# Editing a nanobody against a DUF3768 domain-containing protein

The target was a DUF3768 domain-containing protein from Rhodobacterales.

Target sequence: MPIGTSPTDPVPDAARIAAQNDAFRRRMGSVVAGAFHPGGAELHGRVFATAPVAARGRPFVLACLHAVAAVTVFPPEDDPDGLRDFGAMGVEGARVWWKIDLYSDDRLEWGSERPDDPARTYRVLMLLFPEDW

Starting nanobody, numbered sequentially along the chain: QVQLVESGGGLVQPGGSLRLSCVASGFTFSNYYMNWFRQAPGKEREFVAGVDSRSGRTYYADSVKGRFTVSRDDAKNTVYLQMNSLKPEDTGVYYCKRTGPLLGEVLWGQGTQVTVSS

The two are predicted to dock like this:
Amino acid sequence: MPIGTSPTDPVPDAARIAAQNDAFRRRMGSVVAGAFHPGGAELHGRVFATAPVAARGRPFVLACLHAVAAVTVFPPEDDPDGLRDFGAMGVEGARVWWKIDLYSDDRLEWGSERPDDPARTYRVLMLLFPEDW
Amino acid sequence: QVQLVESGGGLVQPGGSLRLSCVASGFTFSNYYMNWFRQAPGKEREFVAGVDSRSGRTYYADSVKGRFTVSRDDAKNTVYLQMNSLKPEDTGVYYCKRTGPLLGEVLWGQGTQVTVSS
């Protein structure tokens, strides 16, 4: 059974989730992080950098966020569900992974049951080195 | 008691295959990322492969893509690593790792030795 659904509910709309992930990561890579989003729907969430990524310093973290916002290609092997929620990138000579997790709220205890509904979804954009996983 | 127990390691010739298992107990397995790391003597642990909570999405280090497959069976509280086309460079102790939200709630297994040698 897909996350965030019951047997009788419609399956969450993957295309909507992907568009929201695009909007979220692009906003996080701009000057102001927060609730702003294209299309009028409020997207809730935050950025989380692992301790090793954060230890590289704020300029490095900002470079990672800018790189995440600039991603336009999602190879099918790295995006099998079409959610555009993961990627690997080179930033200042380091291999950095990013991932968007979809929670029900900011307590991060449960995955969203309707990840295609912005009002019921809290996003976390993680920045990590592969060894941090 | 919360624990992870790896098994399935051994000695194998280059080009061979092994399947590792990691059995979890004492926590709600489906809520956690499950990962494999490895460590050669005198080196730091390195990420090998991981499988997402609930979605089952898999992730791989570049060095093992196409040769290793990670999977999970939530009904058996078990994560697997199928290792094909093994190389001497794959030699090391393989560790199962659990992580939760924000990559916290870390738990490591005790490890299982994999030796690839002719």

All structures and rankings were computational predictions, and no change in binding was measured experimentally.

## Design 1: D52N

D52N ranked about level with the starting design, which remained the incumbent. In the binder's CDR2, Asp52 had formed a salt bridge with target Lys99 while lying close to the like charge of target Asp101. Neutral Asn52 gave up both relationships and only grazed Asp101. The lost attraction and the relieved repulsion may have cancelled.

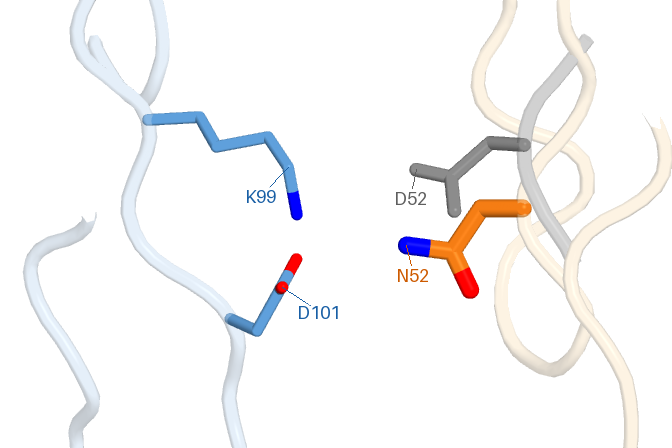
D52N beside target Lys99 and Asp101, with the old side chain in gray, the new one in orange and target residues in blue. Dashes in these pictures mark polar contacts in a single prediction; the text follows the consensus of the predictions, so the two can differ.

## Design 2: L103E

L103E ranked far lower than the incumbent. Leu103, in the binder's CDR3, had rested against target Met126, Asp132 and Trp133, whereas the glutamate variant could not be placed with confidence. A carboxylate here would probably have had to shed water among nonpolar side chains while approaching another acid.

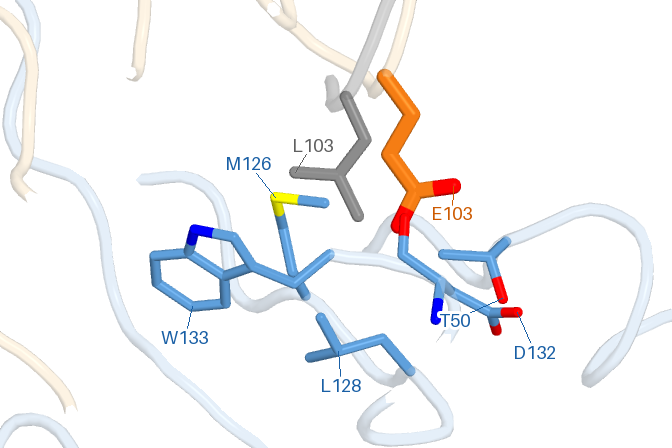
L103E with target Thr50, Met126, Leu128, Asp132 and Trp133.

## Design 3: L103D

With L103D, the design also ranked far lower, and its binding mode was uncertain. Aspartate resembles leucine in size and branching but offers little hydrophobic surface to target Met126 and Trp133. Since acids of both lengths fared alike, negative charge was a likelier cause than reach.

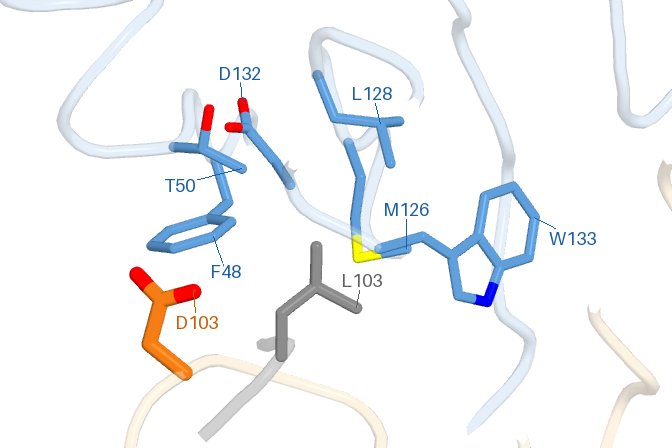
L103D laid onto the earlier design's pose, with target Phe48, Thr50, Met126, Leu128, Asp132 and Trp133.

## Design 4: T99V

The T99V design ranked far lower and yielded no reliable complex. Thr99, in the binder's CDR3, had made only marginal contact with target Trp133, which did not explain so large an effect. Valine keeps threonine's shape but lacks its hydroxyl, a group that may have helped organize the loop.

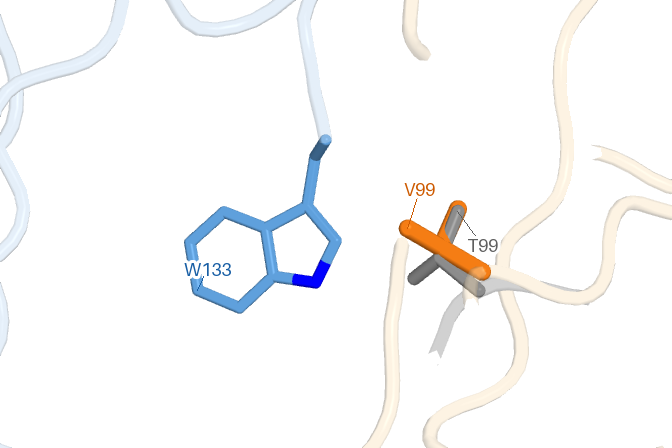
T99V laid onto the earlier design's pose, with target Trp133.

## Design 5: D52N+R54E+L103H

D52N+R54E+L103H ranked higher and became the incumbent. Binder Leu103 had offered only packing. His103 retained the contacts with target Met126 and Trp133, added packing against Leu128 and Lys99, and hydrogen-bonded to Lys99 and the backbone of Asp132. A flat, polar ring that can remain uncharged plausibly suited this mixed surface.

In CDR2, binder Arg54 had touched target Ile3. Glu54 instead lay against target Asp101, Tyr103 and Gly111, bringing two acids close together, while binder Asn52 again only brushed Asp101. D52N alone had made no clear difference, but the gain could not be assigned to any single edit.

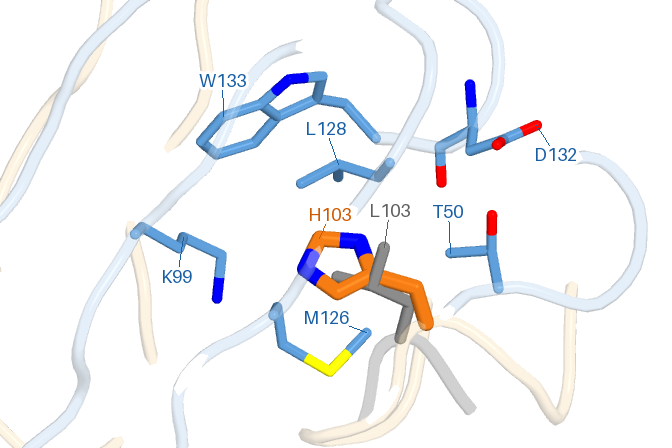
L103H with target Thr50, Lys99, Met126, Leu128, Asp132 and Trp133.

## Design 6: Y33E+P101V+L102Y

Y33E+P101V+L102Y left the ranking essentially unchanged, and the incumbent stayed. In the binder's CDR1, Tyr33 had hydrogen-bonded to target Asp101 and Tyr103. Glu33 instead formed a salt bridge with target Lys99 and a hydrogen bond to Trp133.

In CDR3, Val101 kept the proline's contact with target Leu108 but lost that with Tyr103. Binder Tyr102 preserved the leucine's packing on target Phe48 and Leu108, reached Val124 and hydrogen-bonded to Arg46. The combination was tolerated, although individual gains and losses may have masked one another.

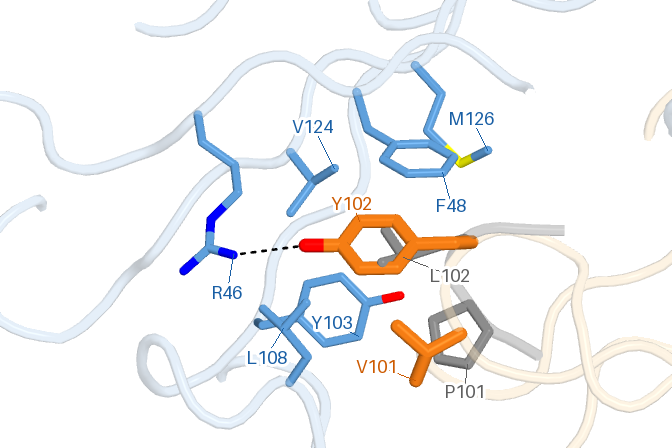
L102Y and P101V with target Arg46, Phe48, Tyr103, Leu108, Val124 and Met126.

## Design 7: L102S

A far lower ranking followed L102S, with no dependable placement of the nanobody. Binder Leu102 had covered target Phe48 and Leu108, and serine was probably too small and polar to do so. Read alongside the tolerated design containing tyrosine, this suggested a need for substantial nonpolar surface at this position.

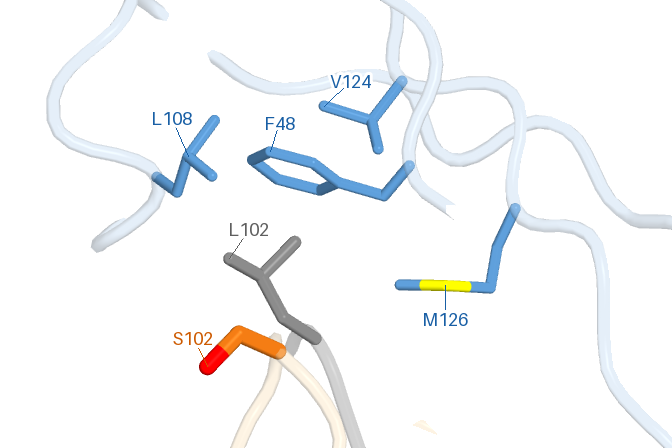
L102S with target Phe48, Leu108, Val124 and Met126.

## Design 8: E54Q

E54Q ranked higher and replaced the incumbent. Like Glu54, binder Gln54 packed against target Asp101, Tyr103 and Gly111, but it carried no charge to repel Asp101 and it hydrogen-bonded to Tyr103. Nearby, binder Tyr33 exchanged its hydrogen bond to Tyr103 for one to target Lys99, against which it also packed. With side-chain shape almost unchanged, relief of repulsion was the simplest interpretation.

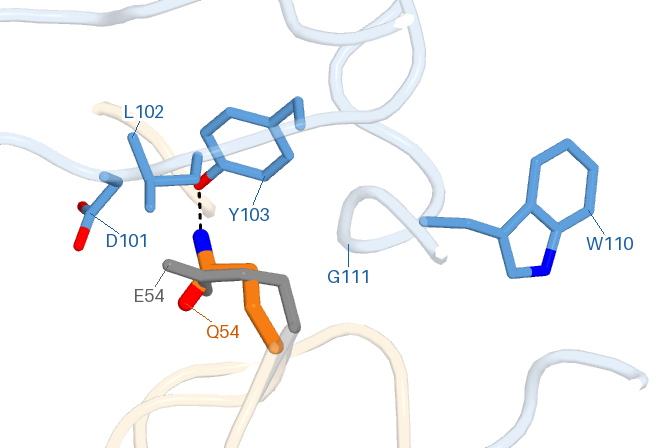
E54Q with target Asp101, Leu102, Tyr103, Trp110 and Gly111.

## Design 9: R57L

R57L placed the design far lower than the incumbent. Arg57, in the binder's CDR2, had formed a salt bridge with target Asp85 and a hydrogen bond to the backbone of Asp78. Leucine can supply neither, and the modelled complex became uncertain. This acidic stretch of the target appeared to favor a long, positively charged hydrogen-bond donor.

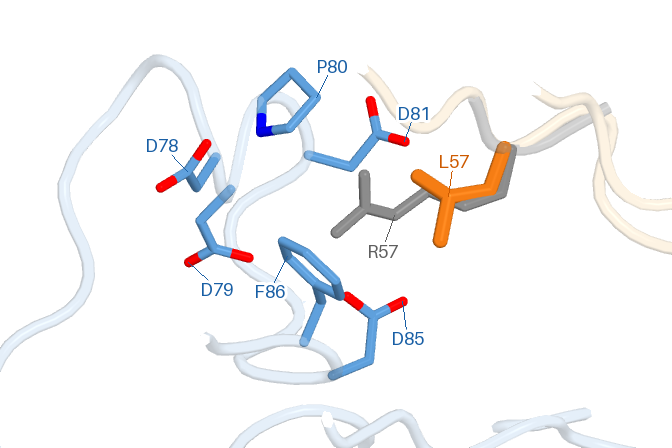
R57L laid onto the earlier design's pose, with target Asp78, Asp79, Pro80, Asp81, Asp85 and Phe86.

## Design 10: Q54I

The Q54I design ranked higher and was carried forward as the incumbent. Binder Ile54 gave up the glutamine's hydrogen bond to target Tyr103, but still packed against Asp101, Tyr103 and Gly111 and now reached target Leu102. Binder Asn52 also gained a hydrogen bond to Asp101, while CDR3 lost contacts with target Tyr103 and Met126.

The progression from glutamate through glutamine to isoleucine suggested that this site valued uncharged packing above a hydrogen bond from residue 54 itself.

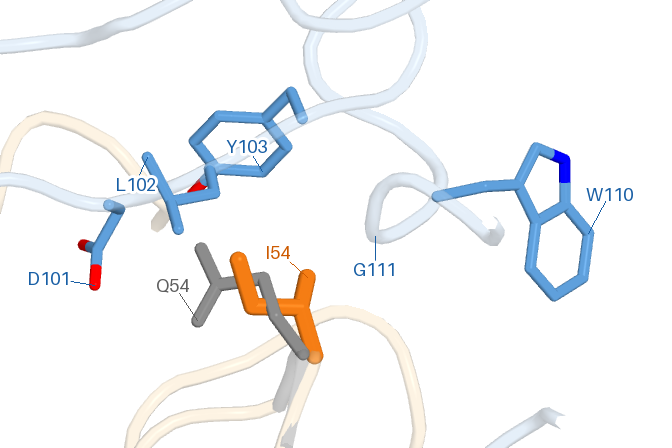
Q54I with target Asp101, Leu102, Tyr103, Trp110 and Gly111.

## Design 11: Y59K

Y59K ranked far lower. Tyr59, in the binder's CDR2, had lain against target Phe86, Lys99 and Trp133. Lys59 still touched Phe86 and Trp133 and met target Trp97, but no longer packed on Lys99. Binder Phe37 also lost contact with Trp133, and binder Arg57 lost its hydrogen bond to the Asp78 backbone. A flexible, charged chain was probably a poor substitute for a broad ring among these aromatic residues.

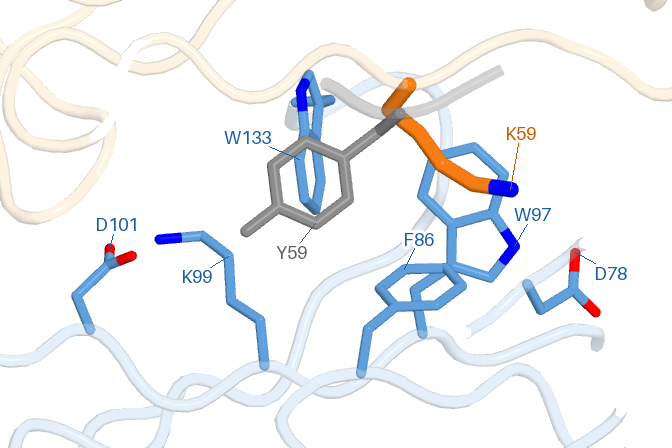
Y59K with target Asp78, Phe86, Trp97, Lys99, Asp101 and Trp133.

## Design 12: K97P

K97P also ranked far lower, leaving no trustworthy model of the complex. At the base of CDR3, binder Lys97 had packed against Trp133, the target's last residue, and hydrogen-bonded to its backbone. Proline lacks both the reach and the donor group, and it may also have distorted the strand leading into the loop.

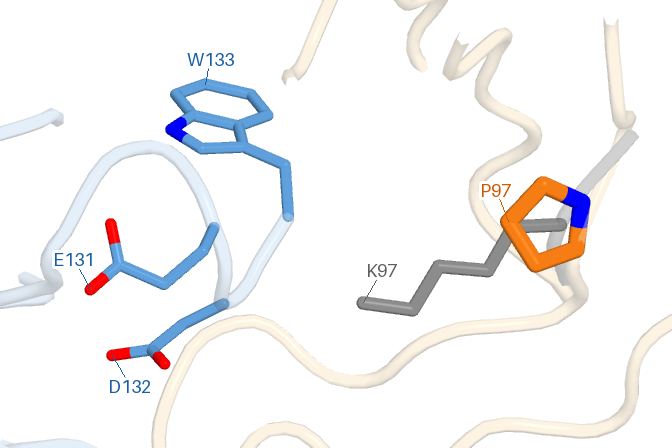
K97P laid onto the earlier design's pose, with target Glu131, Asp132 and Trp133.

## Design 13: N31D+Y33K+L102F

Together, N31D+Y33K+L102F ranked far lower and gave no convincing binding mode. In the incumbent, binder Asn31 of CDR1 had skimmed target Glu109, and binder Leu102 had packed on Phe48 and Leu108. Binder Tyr33 had hydrogen-bonded to target Lys99 and Asp101 while packing against Lys99 and Trp133.

Asp31 could have repelled Glu109, and Lys33 could have repelled Lys99, with which Glu33 had earlier paired. Phe102 seemed a less likely cause, given the tolerated design containing Tyr102, but none of these edits was tested alone.

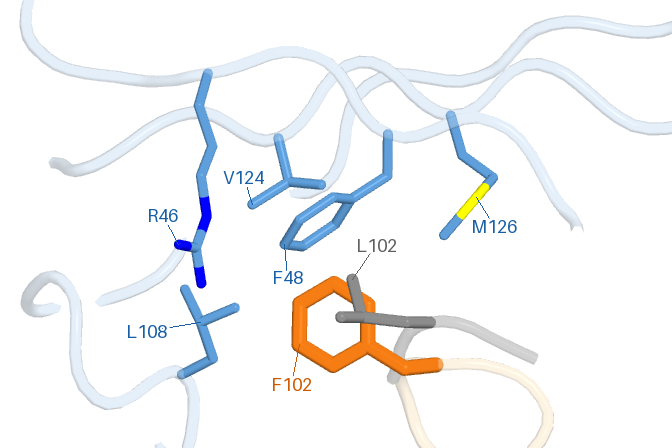
L102F with target Arg46, Phe48, Leu108, Val124 and Met126.

## Design 14: T99Q

For T99Q the ranking was far lower and the nanobody's position unresolved. Binder Thr99 had by then come to pack against target Trp133, and the longer glutamine may have crowded it. Neither valine, with similar shape, nor glutamine, with polarity, could stand in for threonine. The position may have needed both small size and a hydroxyl, though the contacts did not establish this.

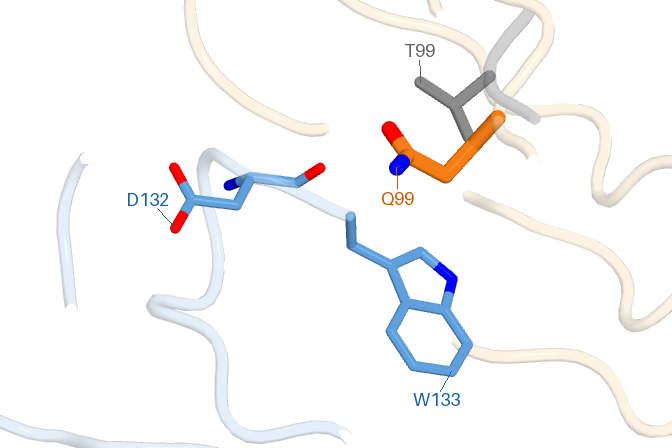
T99Q with target Asp132 and Trp133.

## Design 15: Y59P

Y59P ranked far lower than the incumbent. Binder Pro59 touched target Trp97 and Trp133 but lost the tyrosine's packing on Phe86 and Lys99. Binder Phe37 again parted from Trp133, and binder Lys65 lost its salt bridge with target Asp78. New contacts from binder Asn52 and Arg57 evidently did not compensate. Proline may have strained the backbone, but the similar result with lysine pointed to loss of the aromatic ring as a shared cause.

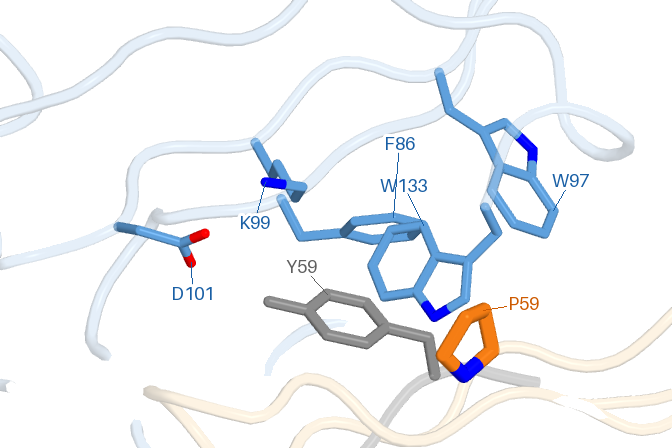
Y59P with target Phe86, Trp97, Lys99, Asp101 and Trp133.

## The final design

Design 10 was the best overall. It differed from the starting nanobody by D52N+R54I+L103H, ranked far higher than it and had a confidently predicted interface.

Final sequence: QVQLVESGGGLVQPGGSLRLSCVASGFTFSNYYMNWFRQAPGKEREFVAGVNSISGRTYYADSVKGRFTVSRDDAKNTVYLQMNSLKPEDTGVYYCKRTGPLHGEVLWGQGTQVTVSS

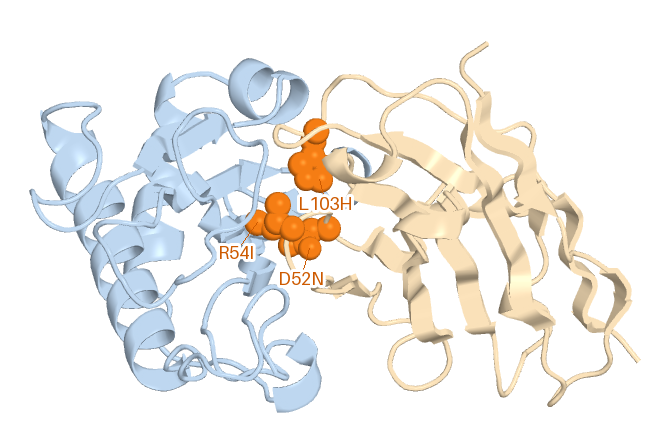
The whole final complex, with the target in pale blue, the binder in pale orange and side chains that differ from the start as orange spheres.

## What the predictions favored

The modelled interface centered on target Trp133, surrounded by binder Tyr33, Asn35, Phe37, Phe47, Tyr59, Lys97, Thr99 and His103. The predictions favored keeping this enclosure, especially an aromatic ring at 59, a long hydrogen-bond donor at 97 and threonine at 99. Histidine at 103, combining packing with hydrogen bonding, belonged to all the higher-ranking designs, although its contribution was never isolated.

Around this center, the predictions favored binder Arg57 facing target Asp78 and Asp85, and a sizeable hydrophobic side chain at binder 102 against target Phe48 and Leu108. Beside target Asp101 and Tyr103, they preferred an uncharged, nonpolar residue at binder 54, with Asn52 able to hydrogen-bond to Asp101.

The binder changes predicted to be worth avoiding were acids at 103 or 54, serine at 102, leucine at 57, proline at 97, valine or glutamine at 99, and lysine or proline at 59.